Side-chain swaps in a nanobody against a beta-glucoside PTS IIA component

The nanobody covers a mostly helical surface of the IIA component of a beta-glucoside-specific phosphotransferase system (PTS) from Bacilli. All structures and effects on binding described here come from computational prediction, and none is measured.

Target sequence: MADNNELTTELDSMAIILHAGNAKSCAFEALKEVKERNTEAFTRKITEAKEEIKLAHRAHAELLRKLSSENRMKEVDLLLVHAEGHLSSTDIAVDMIRELGEIYQWKWSLSNE

Starting nanobody: EVQLQASGGGFVQPGGSLRLSCAASGYTSSRYALGWFRQAPGKEREFVSAIFDLGGIYTYYADSVKGRFTISRDNSKNTVYLQMNSLRAEDTATYYCAPDFHLSPSYRGVAYDYWGQGTQVTVSS

Computed backbone of the complex, before any changes:
């Protein structure tokens, strides 16, 4: 076969893990920055995290659409489950860190003014 | 923007070896992946090999090249290599390197033209 469908699915799962991992790292670094009053660094790093998680979601959605269109939804393996775990947990972490960042920024604005 | 340039192709006899290089620029992420693809005239572009840096290094190969090709990466130079040994006539193709969002259609969010010119590998007796 020109394409190895099992290899392609594994590569998709690895890309989800890669982008979710980058998003998570960026988000936690953003949280560290805002706790140290570095609000500009927070904004930059949280934006980077959002862009990475967007790529992970896009890859995941395309993988599911491909499997559904080819009547292959039963081809879920442990690597894909692992990748979805990374995606789901990171999605929540980025959202929560964004909320925490807003709280810290509000806190710092009160003490500076 | 990511810029990738493949090089190192050439003419070689069956059983010979070549080493391809993919120079990367514009990468800013601490984790990324690169892949090698090839396309022979009149055929579809096919996956050859990929390397993922996720904190650990993970490598993948198409069945047709396993045991003969080795992918590696030099982070200090932002270069990925494809060592091709025991070359066969059917390995004749233009070889391209591509970022992780080209490793399958599922990765691409935005269509970039990363396929460039590639580097020609010709295996003939």
């Amino acid at each position: 076969m020109a394409d190895n469908n099992e290899l392609t699915t594994e590569l998709d799962s690895m890309a989800i893990i890669l982008h979710a991992g980058n998003a998570k790292s960026c988000a936690f670094e953003a949280l560290k920055e805002v706790k140290e009053r570095n609000t500009e660094a927070f904004t930059r790093k949280i934006t980077e995290a959002k862009e990475e998680i967007k790529l992970a979601h896009r890859a995941h959605a395309e993988l599911l659409r491909k499997l559904s269109s080819e009547n292959r939804m039963k081809e879920v393996d442990l690597l894909l489950v692992h990748a979805e775990g990374h995606l789901s947990s990171t999605d929540i972490a980025v959202d929560m860190i964004r909320e925490l960042g807003e709280i810290y920024q509000w806190k710092w604005s009160l003490s500076n003014e | 923007e990511v810029q990738l340039q493949a090089s190192g192709g050439g003419f070689v006899q069956p059983g010979g070896s070549l080493r391809l290089s993919c120079a990367a620029s514009g990468y800013t992420s601490s984790r990324y992946a690169l892949g090698w693809f090839r396309q022979a005239p009149g055929k579809e572009r096919e996956f050859v090999s990929a390397i993922f840096d996720l904190g650990g290094i993970y490598t993948y190969y198409a069945d047709s090249v396993k045991g003969r090709f080795t992918i590696s990466r030099d982070n200090s130079k932002n270069t990925v290599y494809l060592q091709m040994n025991s070359l066969r006539a059917e390995d004749t193709a233009t070889y391209y390197c591509a970022p992780d969002f080209h490793l399958s259609p599922s990765y691409r969010g935005v269509a970039y033209d990363y396929w460039g010119q590639g580097t020609q590998v010709t295996v003939s007796s």

Numbering is sequential along each chain and follows no antibody scheme. Initially, nanobody Phe47, Phe52, Leu54, Tyr58 and Tyr60 cover a hydrophobic strip formed by target Leu7, Leu11, Met14 and Leu18, while CDR3 reaches target Asp12, His19 and Glu62. Every swap is made in the nanobody, on the best design so far, called the template.

1. Arg31 to Glu with Ser106 to Tyr gives a large predicted loss. In the template, the Arg31 backbone hydrogen-bonds to target Asn22, and Ser106 bonds to target Asp12 beside Glu62. The variant has no reliable docked structure. Tyrosine may be too bulky there, although the charge reversal could also contribute.

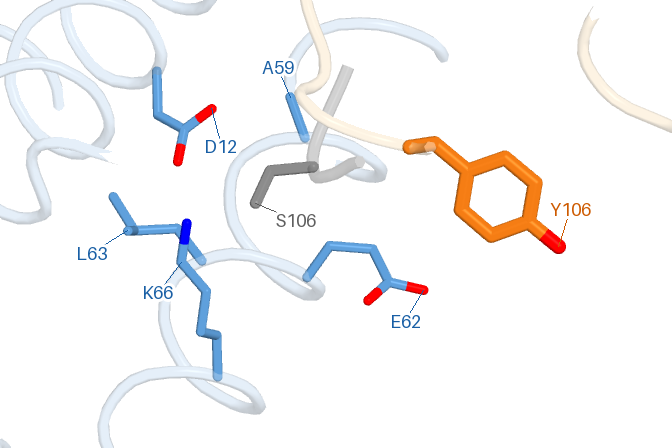
Ser106 to Tyr, overlaid on the template pose near target Asp12, Glu62 and Leu63, with the old side chain gray, the new one orange and target residues blue. Each close-up shows one of several predicted models, with close polar atoms joined by dashes; the text goes by what most predictions agree on, which may be fewer bonds.

2. Ser29 to Met with Leu54 to Glu is computed to be strongly unfavorable. Ser29 only grazes the target, whereas Leu54 rests on target Met14 and Leu18. No dependable pose emerges, plausibly because a carboxylate is costly to bury against those greasy side chains.

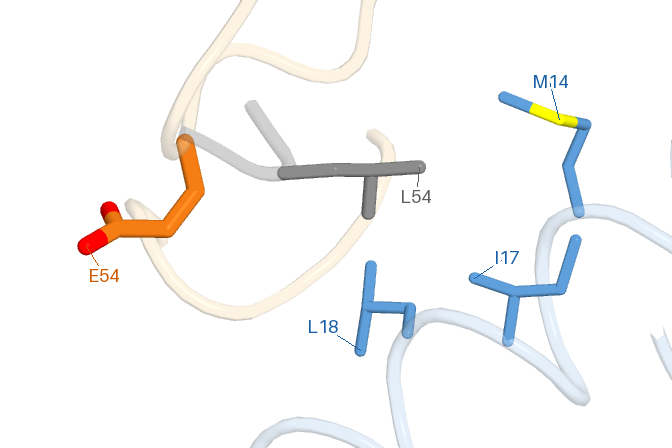
Leu54 to Glu, overlaid on the template pose near target Met14, Ile17 and Leu18.

3. Phe52 to Trp with Arg108 to Lys is expected to reduce affinity sharply. Phe52 lies against target Leu11 and Met14, and Arg108 makes no persistent contact. The variant's placement is uncertain, but crowding by the larger indole is a reasonable suspect.

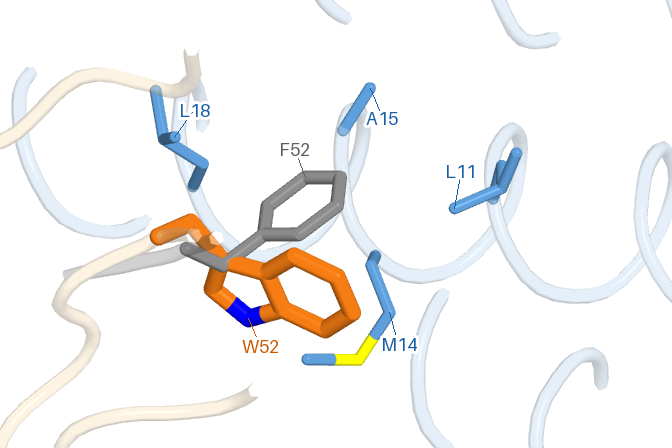
Phe52 to Trp, overlaid on the template pose near target Leu11 and Met14.

4. Phe52 to Ser with Gly109 to Lys is predicted to be very harmful, leaving no convincing complex. Serine would give up the ring's hydrophobic cover, and lysine would add positive charge where Gly109 brushes target Arg58.

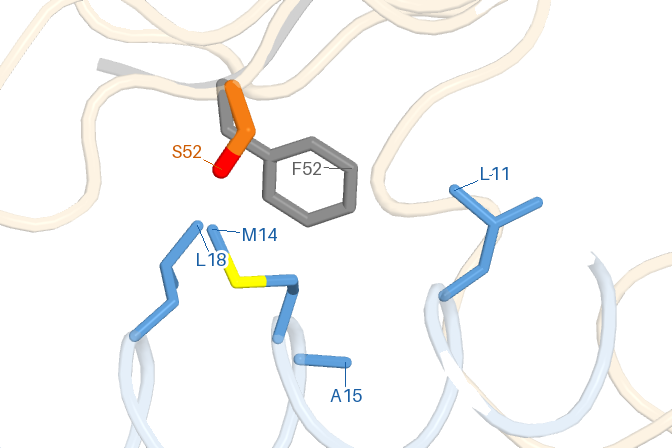
Phe52 to Ser, overlaid on the template pose near target Leu11 and Met14.

5. Asp100 to Val with Gly109 to Ala brings a steep predicted loss. Valine cannot reproduce the side-chain hydrogen bond from Asp100 to target His19, and alanine may restrict the loop near target Arg58. Without a trustworthy pose, both explanations remain tentative.

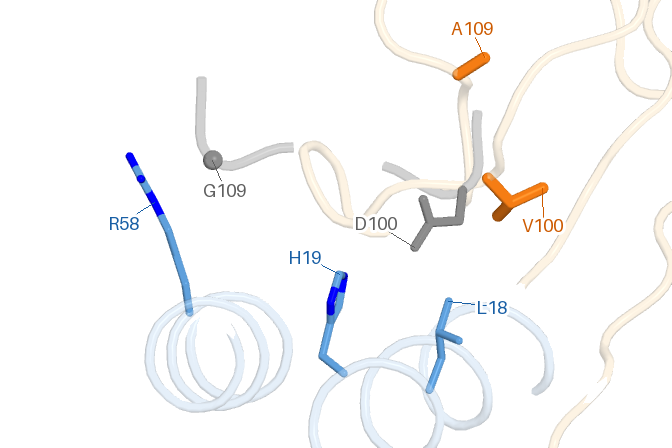
Asp100 to Val and Gly109 to Ala, with target Leu18, His19 and Arg58.

6. Phe52 to Leu with Ser106 to Asp is computed to be highly unfavorable, and the binding mode is unresolved. Leucine stays hydrophobic but lacks the flat ring. Aspartate replaces a hydrogen-bond donor with a negative charge between target Asp12 and Glu62, where repulsion is likely.

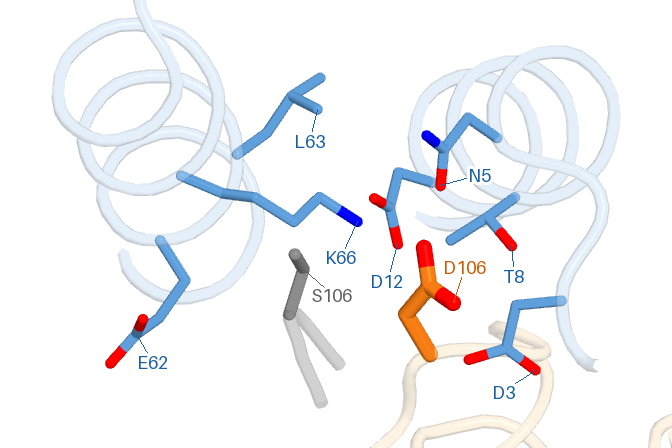
Ser106 to Asp, overlaid on the template pose near target Asp12, Glu62 and Lys66.

7. Tyr32 to Glu with Phe52 to Leu is expected to reduce affinity greatly. Tyr32 only skims target Leu18, yet the variant has no settled pose. A second loss with Leu52 suggests that hydrophobicity alone is insufficient here, though the added charge may share the blame.

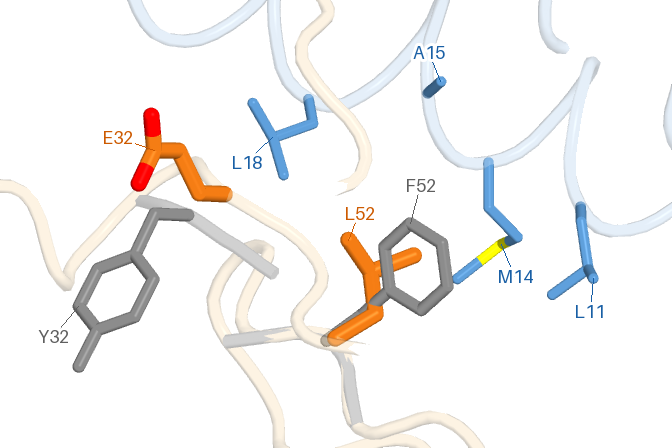
Phe52 to Leu and Tyr32 to Glu, overlaid on the template pose near target Leu11, Met14 and Leu18.

8. Tyr32 to Phe with Phe52 to Tyr yields a predicted loss. Position 32 stays marginal, while Tyr52 keeps target Leu11 and Met14, reaches Leu18 and hydrogen-bonds to the Leu11 backbone. The nanobody shifts, bringing its Phe101 onto target Leu11 and its His102 onto target Ala15. Ser104 and Ser106 lose their bonds to target Asp12, and Ser106 leaves target Glu62, which probably outweighs the new contacts.

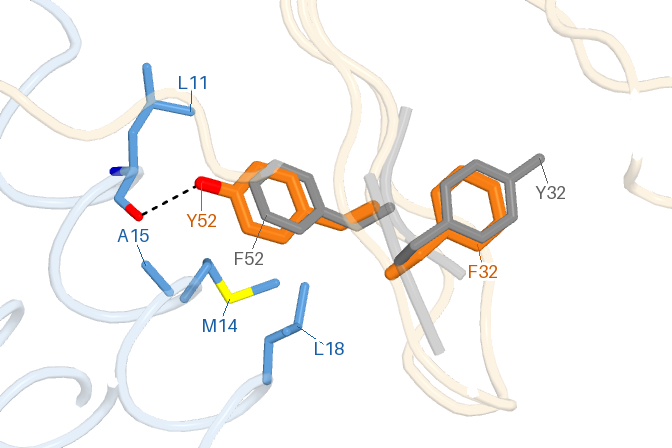
Phe52 to Tyr and Tyr32 to Phe, with target Leu11, Met14 and Leu18.

9. Phe101 to Ser with Tyr107 to Leu yields a predicted gain. Position 101 has no lasting target contact in either form. Tyr107 only grazed the target, but Leu107 settles against target Arg58 and Ala59. Ser106 gains contact with target Ala59 and a hydrogen bond to the Leu63 backbone, and Leu54 reaches target Ile17. Smaller side chains may let CDR3 seat more closely, though neither swap is isolated. This variant becomes the template.

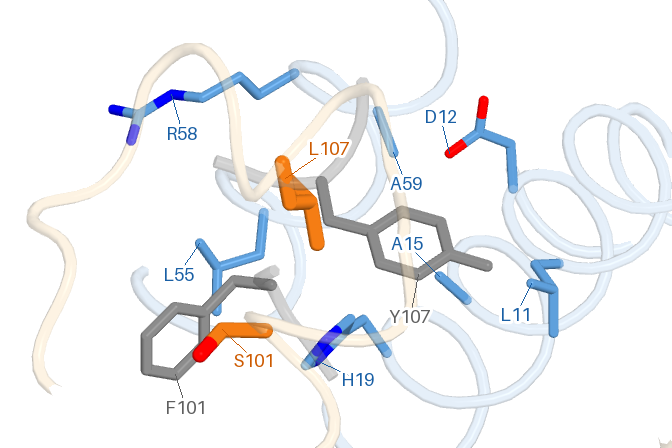
Tyr107 to Leu and Phe101 to Ser, with target Leu55, Arg58 and Ala59.

10. Ser30 to Glu with Arg31 to Ile is predicted to be harmful. Ser30 was peripheral, but Arg31 lay against target Gly21 and Asn22, bonding to the latter through its backbone. The nanobody docks differently, and neither new residue holds a contact. Even a backbone bond may depend on the side chains that position the loop.

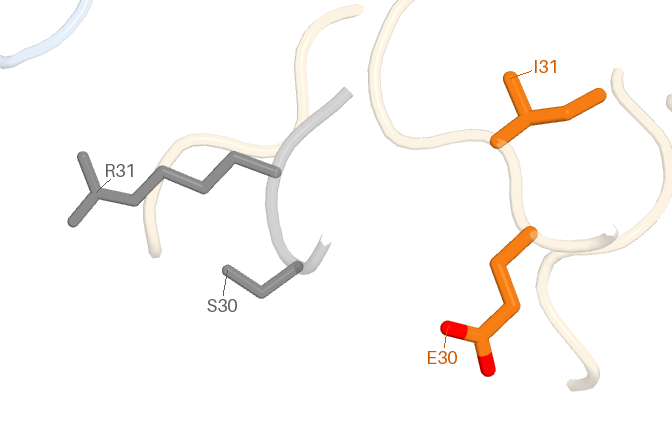
Arg31 to Ile and Ser30 to Glu, with the template laid onto the new pose and no target residue close enough to draw.

11. Leu54 to Asn with Ser104 to Arg is computed to be strongly unfavorable. Asn54 retains target Met14, Ile17 and Leu18 and adds a bond to the Met14 backbone. Arg104 lies against target Asp12, Ala15 and Ala59 without serine's hydrogen bond. Ser106 also loses its backbone bond to target Asp12 and its hold on Ala59 and Leu63. Arginine's bulk may disturb the loop despite its complementary charge, and asparagine may suit the hydrophobic strip poorly.

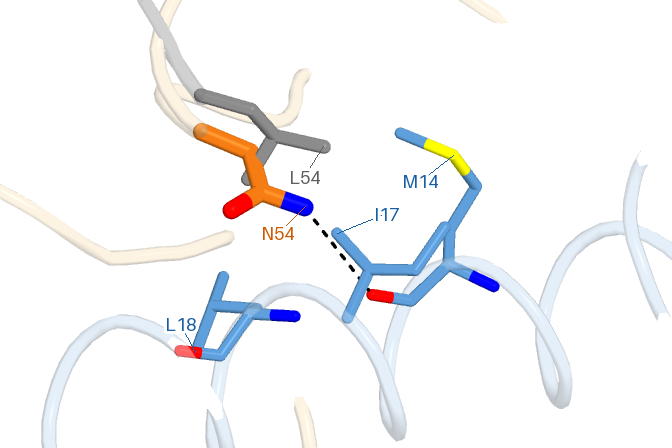
Leu54 to Asn, with target Met14, Ile17 and Leu18.

12. Phe52 to Asp with Ser106 to Thr produces a large predicted loss and no credible pose. Aspartate puts charge where the ring covered target Leu11, Met14 and Leu18. Threonine keeps a hydroxyl, but its methyl could crowd the bonds to target Asp12 and Leu63. Its own effect cannot be separated.

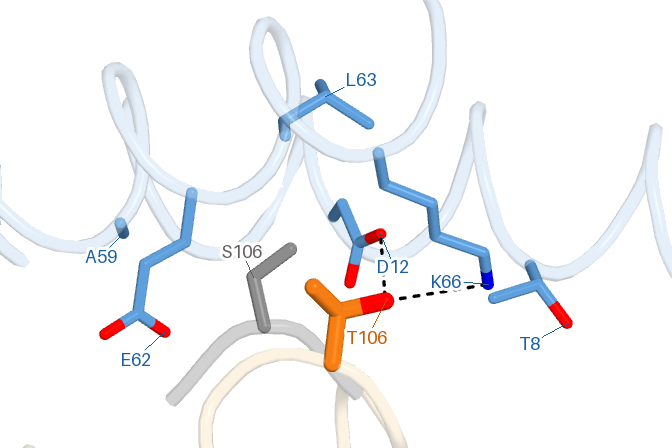
Ser106 to Thr, with target Asp12, Ala59, Glu62 and Leu63.

13. Leu103 to Ile with Pro105 to Lys is expected to reduce affinity severely. In the template, Leu103 just reaches target Leu11 and Pro105 rests on target Thr8. The variant cannot be placed with confidence, perhaps because the loop needs proline's rigidity to present the flanking serines.

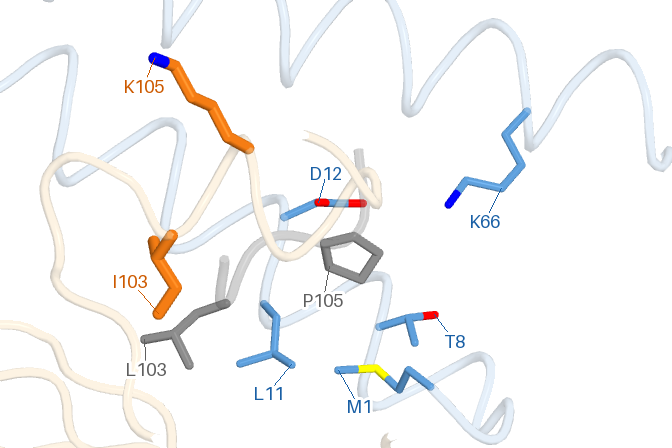
Pro105 to Lys and Leu103 to Ile, overlaid on the template pose near target Thr8, Leu11 and Asp12.

14. Leu103 to Val with Leu107 to Thr is predicted to be very harmful. Val103 remains marginal, and Thr107 trades leucine's packing on target Arg58 and Ala59 for a glancing contact with Glu62. As the nanobody shifts, Ser106 releases target Asp12 and Phe52 leaves target Leu18. Threonine may be too short and polar to brace the loop.

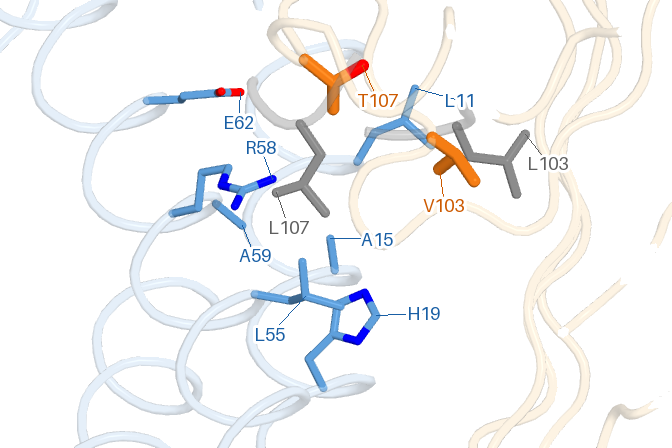
Leu107 to Thr and Leu103 to Val, with target Leu11, Arg58, Ala59 and Glu62.

15. Ser29 to Thr with Ser104 to Gln results in a heavy predicted loss. The nanobody adopts another pose, in which position 29 loses its faint contacts. Gln104 sits on target Gly21 and bonds to Ser25, away from serine's partner, target Asp12. Like the Arg104 variant, this suggests that long side chains fit poorly here.

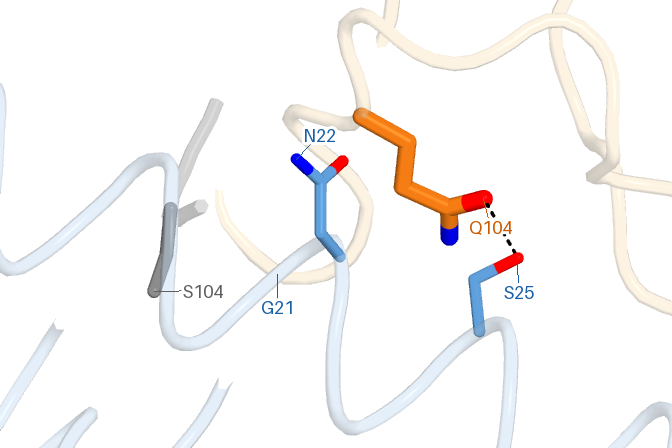
Ser104 to Gln, with the template laid onto the new pose near target Gly21, Asn22 and Ser25.

16. Asp100 to Ser with Leu103 to Ile is expected to enhance affinity. In the template, Asp100 only brushes target Leu18 and His19, whereas Ser100 hydrogen-bonds to His19. Ile103 packs more fully on target Leu11, and Pro105 gains contact with target Asp12. Either swap may contribute, and the result points to Lys105 as the likelier problem in variant 13. This variant becomes the template.

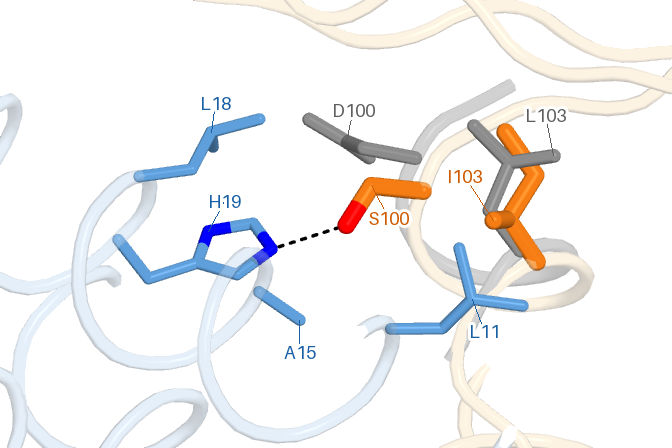
Asp100 to Ser and Leu103 to Ile, with target Leu11, Leu18 and His19.

17. Ser100 to Arg with Val110 to Ile is computed to be unfavorable. Arg100 lies on target Leu18 and His19 and forms a salt bridge with Glu52, but loses the His19 hydrogen bond. Ile110 only grazes target Arg58, against which valine packed. The salt bridge apparently fails to repay these losses.

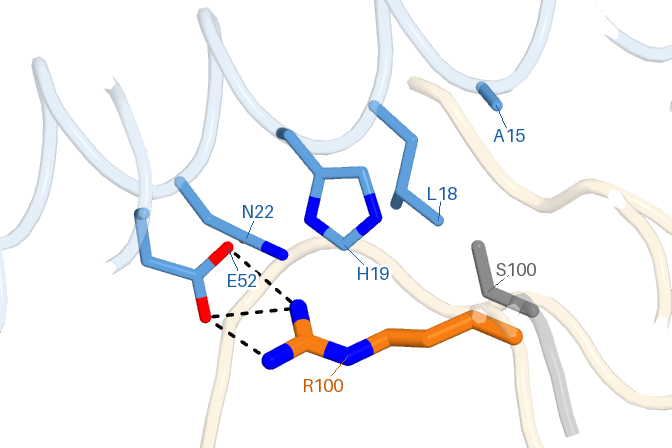
Ser100 to Arg, with target Leu18, His19 and Glu52.

The best design is variant 16, carrying Asp100 to Ser, Phe101 to Ser, Leu103 to Ile and Tyr107 to Leu. It shows a large predicted gain over the start, and its interface is modelled with confidence.

Final nanobody: EVQLQASGGGFVQPGGSLRLSCAASGYTSSRYALGWFRQAPGKEREFVSAIFDLGGIYTYYADSVKGRFTISRDNSKNTVYLQMNSLRAEDTATYYCAPSSHISPSLRGVAYDYWGQGTQVTVSS

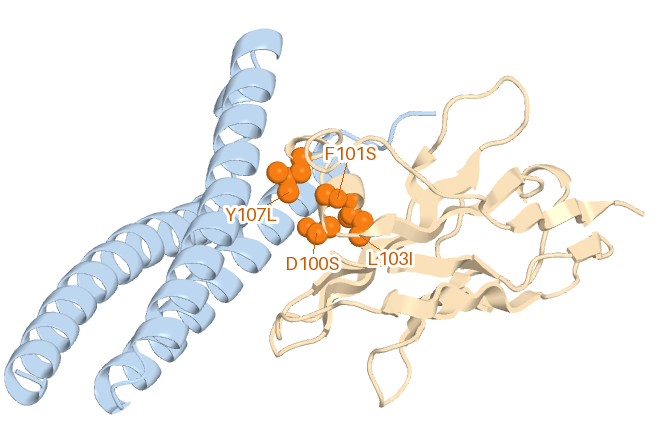
The final complex, with the target pale blue, the nanobody pale orange and side chains that differ from the start as orange spheres.

Because all swaps come in pairs, single-position preferences are inferences. The predictions favor hydrophobic cover of target Leu7, Leu11, Met14, Ile17 and Leu18, supplied by nanobody Phe52, Leu54 and Ile103 together with Phe47, Tyr58 and Tyr60, the last also bonding to target Glu10. They favor small hydroxyl side chains at the polar sites, with Ser104 and Ser106 on target Asp12, Pro105 between them, and Ser100 on target His19. Leu107 and Val110 provide aliphatic packing near target Arg58, while Arg31 holds CDR1 at target Asn22. The predictions argue against replacing Phe52, placing charge on the hydrophobic strip, enlarging the serines, or accepting new contacts at the expense of the bonds to target Asp12.